# Designing an antibody against a GIY-YIG nuclease family protein

The target is a GIY-YIG nuclease family protein from Enterobacteriaceae.

Target sequence: IMNIKMEQFIYITKIRHIATGNTFIKLGYTNDMVRRCNELINHNTQFEFEDWQLYKQYNKNTGYRAIETKIHKQNRDYCANLTKEVMPDGNTECYPAHYENWFIAELSRYNFDRIF

Starting antibody Fv, with heavy (HC) and light (LC) chains each numbered sequentially: VH: QVQLVQSGAEVKKPGSSVKVSCKASGGSFDDDIFSWVRQAPGQGLEYLGWILHILGIKKYNEKFKGRVTITADKSTSTAYMELSSLRSEDTAVYYCARQDVLIEPSSGLAYWGQGTMVTVSS VL: DVVMTQSPLSLPVTLGQPASISCRSSQSLRFSPTLNYLYWFQQRPGQSPRRLIYKASNRTSGVPDRFSGSGSGTDFTLKISRVEAEDVGVYYCMQTMHDPPTFGQGTKLEIK

Folding the sequences together gives this model.
């Protein structure tokens, strides 16, 4: 049985720091997208969250966390290095917004399809 | 069987608003993206925006930002599109379309409603 | 916005003969080596659009096998191997690779 509440996803969301206008993307993993969307928004009050993208592999619902970890590890040098004071939840998984297409290409290389 | 039934035709004056409904049956309302597309008489198709209700996620074509509002009501399985500050060039047939994000990801406007004619005239 | 250009815009065809419609995009629609976010729709007179092809080459269930899609990157083709009377209508390509989704201007298929 497939539904959004029970599936794993890798997601990209565009975020904007309210005070400065600076924009970033966050690439993350979750096995509960409804909960994760709420957590990110409620915990990171200095940011606006918009332009969400969800990614899945066809007929595969395992191993997404390992792929997400590998992508971050391979791209550490491009990290935006937001502090926990600024972004309490997910600060180490953000990149300047102009890298968005690079990370989309990374996901396609791991056989992810964009849900929409 | 997936089905989309839209509200009836409307005649509106410039400057007013219209809200078109799209009642869905079959499939899973929570797991579907609902999109809105319009077609002016004798013209092609133009994309307005979409909603994935369960996540609270929407996106609008920037051309219509500020005038278009897309919403959904799970209790009635109905998606809505509201267009404000109507102009004569907004005269068109408005379609809702639907895709299941999990069964057919990126399947692109798989099921369409019958269309709603909106005529804007003074 | 990505511009989708269809050719021809008017396509008179004799019953039983093949038809071919071209769609060209101003930017690549390739997501991965095997995935292109390009779609074909048919709009019969007085009806809503109907999806024929998704992701460049996948035929929607219930669409006759005389319809096929091909292409990648910026150049895509819809082919009808043997045109039937019920095929009369306007055909649109659409892309979802880039925001906002955009449609071609349409190709009107008519029986001559």
């Amino acid at each position: 049985i497939m539904n959004i509440k029970m599936e794993q996803f890798i997601y990209i969301t565009k975020i904007r720091h309210i005070a400065t206008g600076n924009t970033f993307i966050k690439l993350g993993y979750t096995n509960d997208m409804v909960r994760r969307c709420n957590e990110l928004i409620n915990h990171n009050t200095q940011f606006e969250f918009e332009d969400w993208q969800l990614y899945k592999q066809y007929n595969k619902n395992t191993g997404y966390r390992a792929i997400e970890t590998k992508i971050h590890k391979q791209n550490r040098d491009y990290c935006a290095n937001l502090t926990k004071e600024v972004m309490p939840d997910g600060n180490t998984e953000c990149y300047p917004a102009h890298y968005e297409n690079w990370f989309i290409a990374e996901l396609s290389r791991y056989n992810f399809d964009r849900i929409f | 069987q997936v089905q989309l039934v839209q509200s009836g035709a409307e005649v509106k004056k410039p400057g007013s608003s219209v809200k078109v409904s799209c009642k869905a049956s079959g499939g899973s309302f929570d797991d579907d993206i609902f999109s809105w597309v319009r077609q002016a008489p004798g013209q092609g198709l133009e994309y307005l925006g979409w909603i994935l209700h369960i996540l609270g996620i929407k996106k609008y074509n920037e051309k219509f930002k500020g005038r278009v509002t897309i919403t959904a009501d799970k209790s009635t399985s109905t998606a809505y599109m509201e267009l404000s500050s109507l102009r004569s060039e907004d005269t068109a047939v408005y379609y809702c379309a639907r895709q299941d994000v999990l069964i057919e990801p990126s399947s692109g406007l798989a099921y369409w409603g019958q269309g709603t004619m909106v005529t804007v005239s003074s | 916005d990505v511009v989708m250009t269809q050719s021809p815009l008017s396509l008179p065809v004799t019953l039983g003969q093949p038809a071919s419609i071209s769609c060209r995009s101003s930017q690549s629609l390739r997501f991965s080596p095997t995935l292109n976010y390009l779609y074909w729709f048919q709009q019969r007179p007085g009806q809503s659009p109907r999806r024929l092809i998704y992701k460049a080459s996948n035929r929607t269930s219930g669409v006759p096998d005389r319809f096929s899609g091909s292409g990648s990157g910026t150049d895509f083709t819809l082919k009808i191997s043997r045109v039937e009377a019920e095929d009369v209508g306007v055909y649109y390509c659409m892309q979802t690779m880039h925001d906002p989704p955009t449609f071609g201007q349409g190709t009107k298929l008519e029986i001559k």

All structures and binding effects described here are predicted by computation, and none has been measured.

## The HC CDR2 and CDR3 loops

The first design, HC I54V + HC L102D + HC S106I + LC K55N, ranks far lower than the starting antibody, which remains the incumbent, or best design so far. Originally, HC Leu102 lies against target Met2, Asn3, Ile4, Glu7 and Phe9, and LC Lys55 forms a salt bridge with target Asp113. The mutant cannot be placed reliably. Plausibly, aspartate is poorly suited to a greasy patch beside Glu7, and asparagine gives up a useful charge pair.

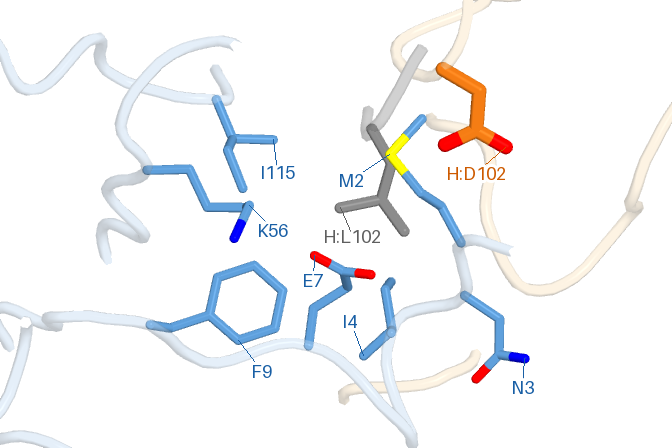
HC L102D is overlaid on the earlier pose near target Ile4, Glu7 and Phe9, with the old side chain gray, the new one orange and target residues blue. Each close-up shows one of several predicted models, with close polar atoms joined by dashes; a bond that most other predictions lack is treated as absent in the text.

HC I57F + HC V101I + LC L29V improves predicted binding and becomes the incumbent. HC Ile57 touches only target Trp52, whereas phenylalanine also reaches Cys37, Leu54 and Phe116. HC Ile101 keeps valine's contacts with target Ile4 and Ile115 and adds Phe116. LC residue 29 makes no lasting contact in either form. Fuller coverage of a hydrophobic surface probably helps, though the mutations' contributions cannot be separated.

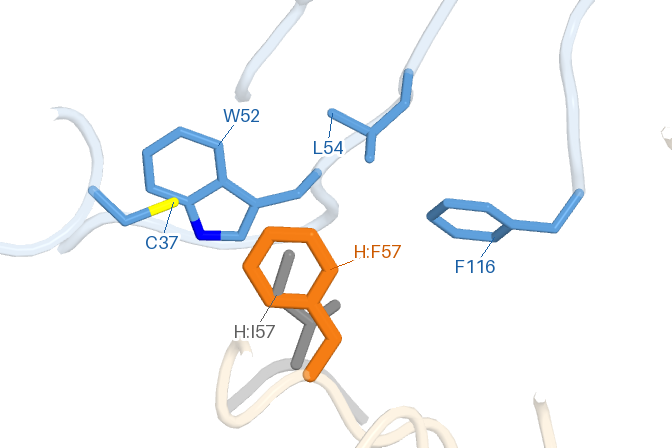
HC I57F is shown with target Cys37, Trp52, Leu54 and Phe116.

HC F57L + HC K58V is computed to be unfavorable and is dropped. HC Leu57 retains target Trp52 and Phe116 but loses Cys37 and Leu54, while HC residue 58 has no steady partner before or after. A backbone hydrogen bond between HC Ser106 and target Ile115 also disappears. Leucine is hydrophobic, but seems too small to replace the ring.

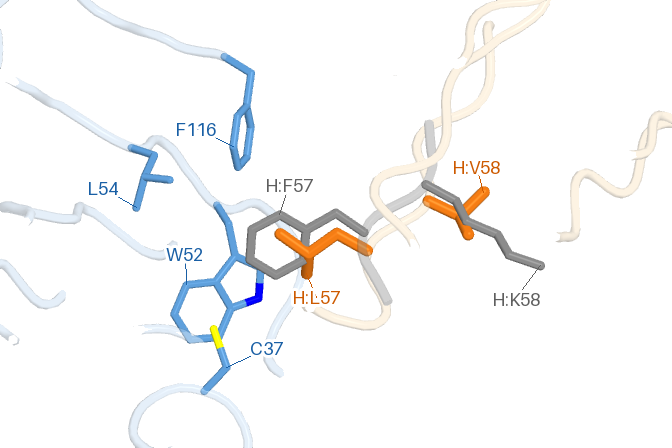
HC F57L + HC K58V appears beside target Cys37, Trp52, Leu54 and Phe116.

## HC CDR1 and LC CDR3

With HC D31E + HC I33T + HC L52T + LC T96N, predicted binding is reduced, and the incumbent stays. HC Asp31 touches target Asn3 and hydrogen-bonds to the backbone of Ile4; the longer glutamate touches Ile4 without that bond. HC Ile33 and Leu52 both rest on target Phe116, which the smaller, more polar threonines only graze. LC residue 96 keeps its bond to target Arg114, made through its own backbone. The cost therefore probably lies in the HC changes.

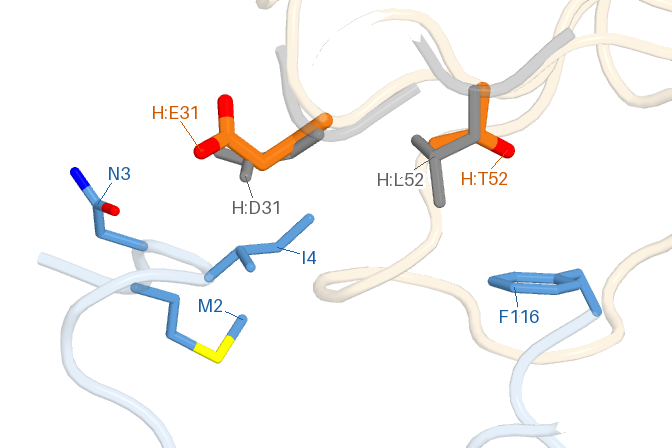
HC D31E + HC L52T is shown with target Met2, Asn3, Ile4 and Phe116.

HC D32S + LC D99P leaves predicted binding essentially unchanged and is not adopted. Neither position engages the target steadily, before or after. A hydrogen bond appears between HC Ser106 and target Asp113 without evident benefit.

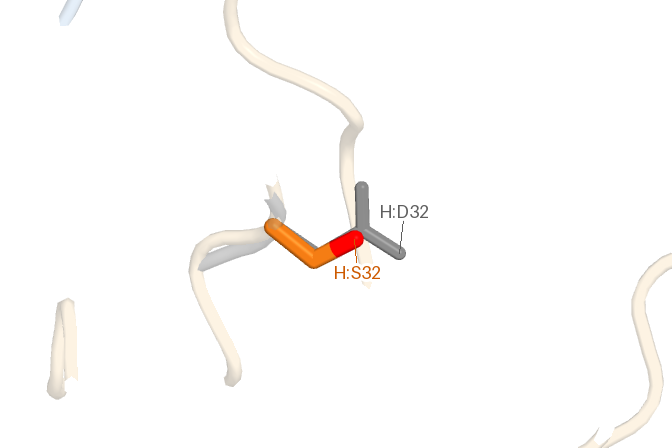
HC D32S is shown with no target residue near enough to draw.

## The hydrophobic contacts and LC CDR1

HC F57L + HC I101M + LC L35H ranks far below the incumbent. HC Leu57 now keeps only target Trp52, and HC Met101 holds target Ile4 and Ile115 but loses Phe116. LC His35 touches target Asp113 just as leucine does. Thinner packing around Phe116 is a likely cause, along with contacts lost elsewhere at target Asn3 and Ile4.

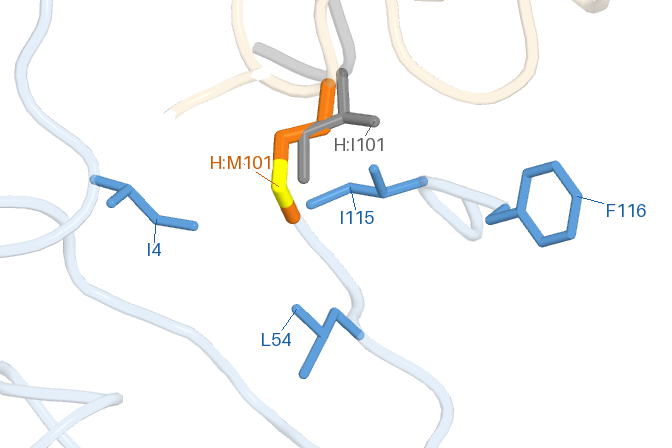
HC I101M is drawn with target Ile4, Leu54, Ile115 and Phe116.

HC I33V + HC L55S + HC I101S + HC L102Y is computed to be strongly unfavorable and is discarded. In the incumbent, HC Leu55 nestles against target Ile4, Met33 and Val34, and HC Ile101 against Ile4, Ile115 and Phe116. Serines would probably leave these nonpolar surfaces poorly covered, but no trustworthy pose emerges to show it.

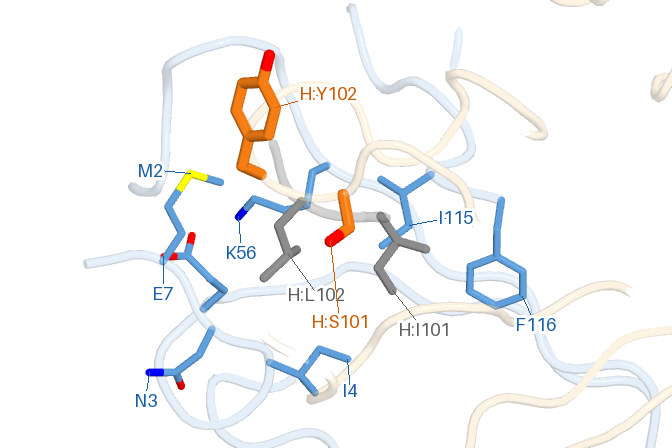
HC L102Y + HC I101S is overlaid on the earlier pose near target Ile4, Glu7, Ile115 and Phe116.

Predicted binding is greatly reduced by HC F57Y + HC L102Y + HC S106M + LC Y37V, so the incumbent stands. The antibody adopts a different pose: HC Tyr57 meets target Arg16 and Glu50, and HC Met106 meets Asn22 and Phe24. HC Tyr102 and LC Val37 find no steady partners. Gone are the hydrogen bonds from LC Tyr37 to target Asp113 and from HC Ser106 to the backbone of target Arg114 and Ile115. These may help hold the original orientation, although so broad a shift cannot be assigned to one mutation.

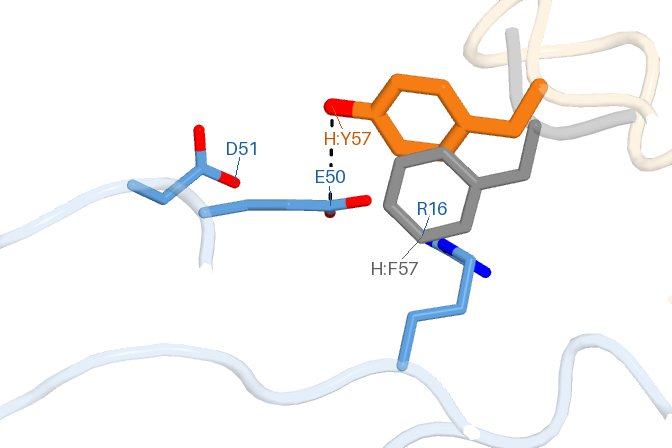
HC F57Y is shown with target Arg16, Glu50 and Asp51, with the old binder superimposed on the new pose.

HC L55D + HC F57K + LC Y37D ranks far lower and is set aside. The incumbent's HC Leu55 and Phe57 cover nonpolar side chains, where a charge would have to shed water with little in return. LC Asp37 would also replace a hydrogen-bond partner of target Asp113 with a like charge. Both explanations are inferences, since the mutant's placement is uncertain.

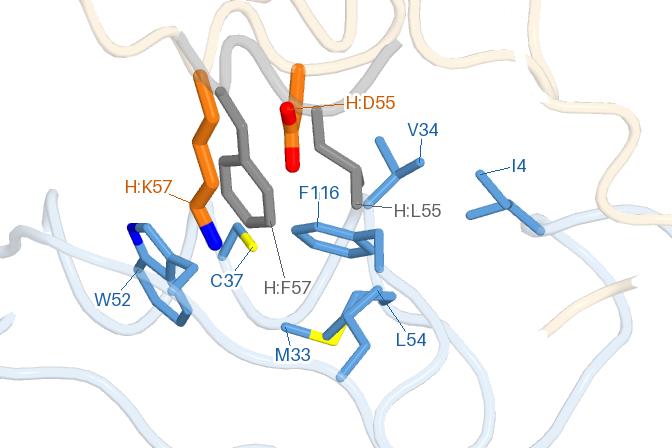
HC F57K + HC L55D is overlaid on the earlier pose near target Met33, Val34, Trp52 and Phe116.

## Around the target's N-terminal segment

HC D32S + HC L102F + LC D99P + LC P101Y is computed to be favorable, and all four mutations enter the incumbent. HC Phe102 keeps leucine's contacts with target Met2, Asn3, Ile4, Glu7 and Phe9 and extends to Lys56. LC Tyr101 brushes target Phe116, where proline has no steady contact. HC CDR3 also trades partners: it loses some contacts with target residues 114 to 116, while HC Glu104 settles against target Tyr58, close to the like charge of Asp113. Because HC D32S + LC D99P is neutral alone, the gain probably involves one or both new rings.

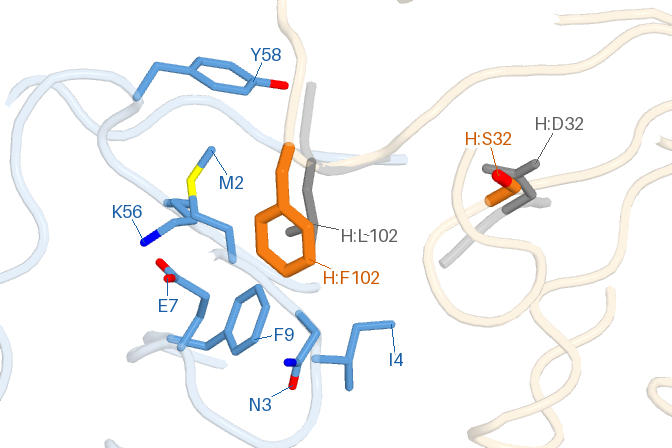
HC L102F + HC D32S is shown with target Met2, Ile4, Phe9, Lys56 and Tyr58.

For HC D31K + HC K59R, predicted binding is sharply reduced, and neither mutation is kept. HC Lys31 loses aspartate's contact with target Asn3 and its hydrogen bond to the Ile4 backbone; a lysine side chain cannot accept such a bond. HC Lys59 forms a salt bridge with target Asp51, but arginine only skims Asp51 and Trp52. Geometry appears to matter here as well as charge.

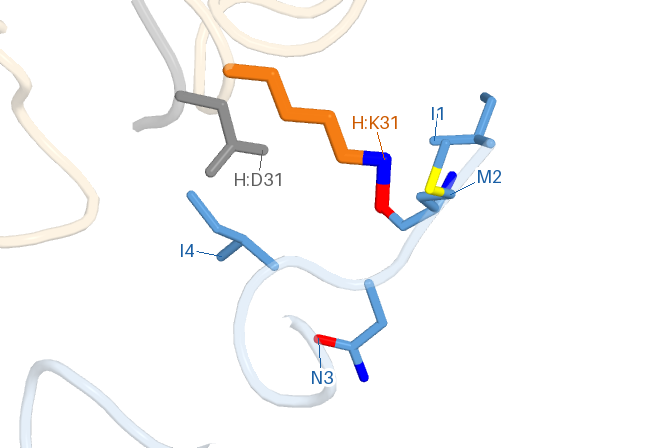
HC D31K appears with target Ile1, Met2, Asn3 and Ile4.

HC I54L + HC L55I + HC I101V + HC F102S ranks far lower, leaving the incumbent in place. HC Leu54 keeps the same partners, HC Ile55 exchanges target Val34 for Cys37, and HC Val101 adds target Met2. The largest change is at HC residue 102, where serine retains only target Met2. New hydrogen bonds to the target backbone apparently fail to make up for the broad surface the ring covers.

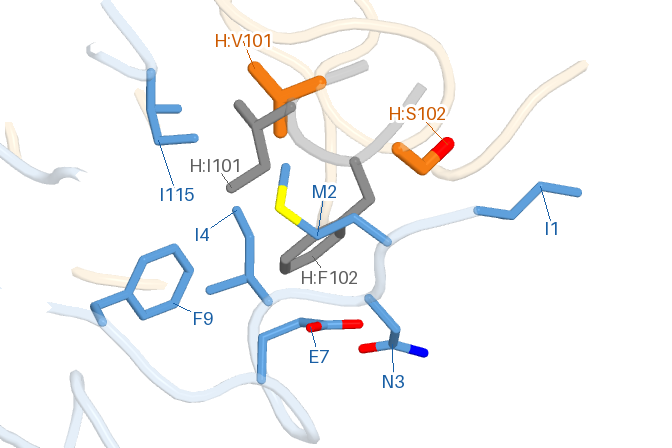
HC F102S + HC I101V is drawn with target Met2, Ile4, Phe9 and Ile115.

## Around the target's C-terminal strand

HC W50M + HC E104L ranks higher and becomes the incumbent. HC Met50 lies against target Phe116, as tryptophan does. HC Leu104 preserves the contact with target Tyr58 while removing a negative charge near Asp113. Meanwhile, HC Lys59 gains a contact with target Phe116 and a hydrogen bond to the Trp52 backbone. Relief of repulsion, a better-seated lysine or both could explain the gain.

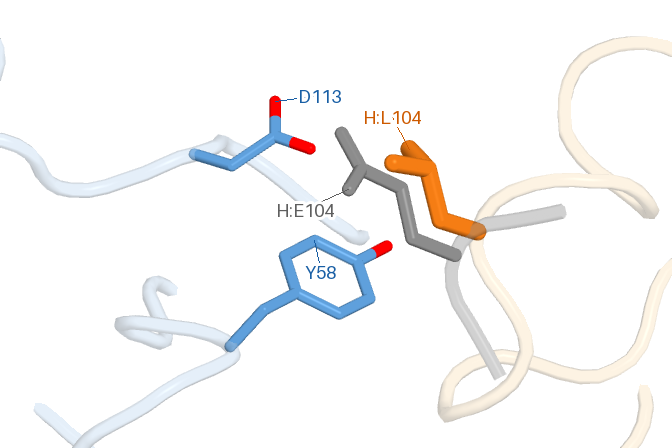
HC E104L is shown with target Tyr58 and Asp113.

HC L55I + HC F57D + LC F31M + LC K55R is computed to be highly unfavorable and is rejected. HC Asp57 brings a like charge close to target Asp51 and loses Cys37 and Leu54. HC Ile55 leaves target Ile4, Met33 and Val34 for Cys37 and Phe116. LC Met31 keeps target Tyr55 and Ser108 but lacks phenylalanine's reach to Ile104 and Phe112, and LC Arg55 loses the salt bridge to target Asp113. Any of these changes could contribute.

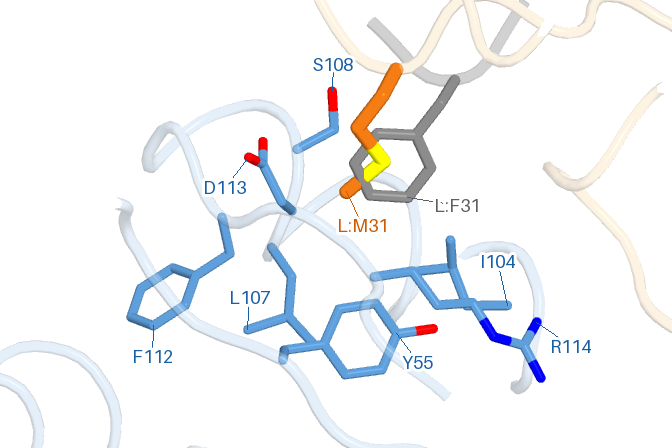
LC F31M appears with target Tyr55, Ile104, Ser108 and Phe112.

Predicted binding is about the same with HC I101V + HC F102L + HC I103S, so the incumbent is retained. HC Val101 still touches target Ile4 and Ile115, HC Leu102 keeps all the ring's partners except Ile4, and HC residue 103 has no lasting contact either way. Somewhat smaller hydrophobic residues seem sufficient here, which cautions against crediting earlier gains to HC V101I or HC L102F alone.

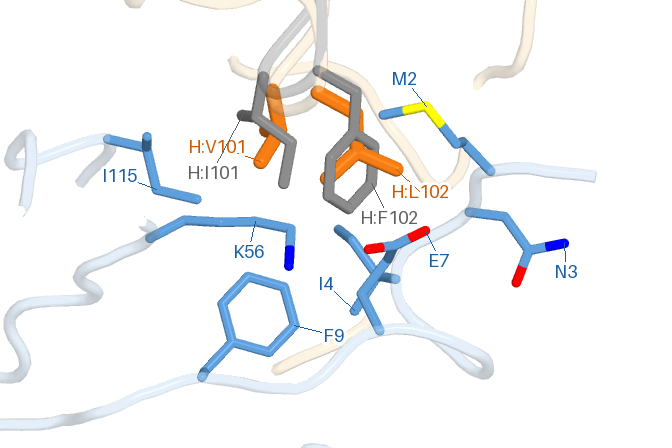
HC F102L + HC I101V is shown with target Met2, Ile4, Phe9, Lys56 and Ile115.

## The whole interface

The best design overall carries HC D32S + W50M + I57F + V101I + L102F + E104L and LC L29V + D99P + P101Y. It ranks far higher than the start, and its interface is predicted with confidence.

Final sequence: VH: QVQLVQSGAEVKKPGSSVKVSCKASGGSFDDSIFSWVRQAPGQGLEYLGMILHILGFKKYNEKFKGRVTITADKSTSTAYMELSSLRSEDTAVYYCARQDIFILPSSGLAYWGQGTMVTVSS VL: DVVMTQSPLSLPVTLGQPASISCRSSQSVRFSPTLNYLYWFQQRPGQSPRRLIYKASNRTSGVPDRFSGSGSGTDFTLKISRVEAEDVGVYYCMQTMHPPYTFGQGTKLEIK

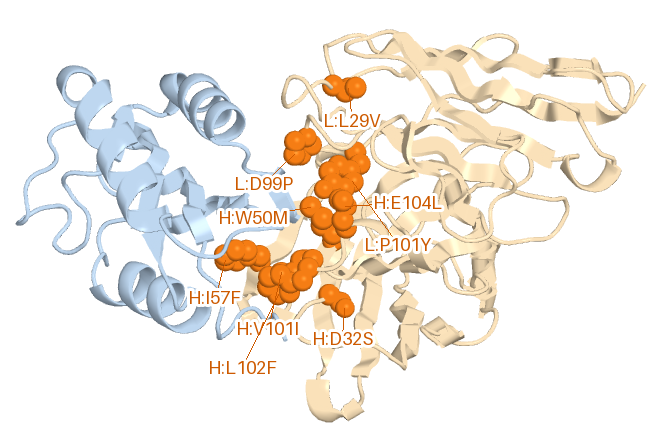
The final complex shows the target in pale blue and the binder in pale orange, with side chains that differ from the start as orange spheres.

The predictions favor broad hydrophobic coverage around target Ile4 and Phe116. Phenylalanine is the best-supported choice at HC 57, spanning target Cys37, Trp52, Leu54 and Phe116, with nonpolar residues alongside at HC 33, 50, 52, 54 and 55. HC 101 appears to accept valine or isoleucine, and HC 102 leucine or phenylalanine. The favored design also sets HC Leu104 against target Tyr58, and LC Phe31 against target Tyr55, Ile104 and Phe112.

Among polar contacts, they favor keeping HC Asp31 for the target's Ile4 backbone, HC Lys59 for target Asp51, and LC Tyr37 and Lys55 for target Asp113. LC 96 and 97 hold target Arg114 through their backbones.

They disfavor designs with charged or small polar residues at HC 55, 57, 101 or 102, tyrosine at HC 57 or 102, acidic side chains near target Asp51 or Asp113, or arginine in place of the salt-bridging lysines. Because every design changes several residues at once, each of these preferences remains an inference.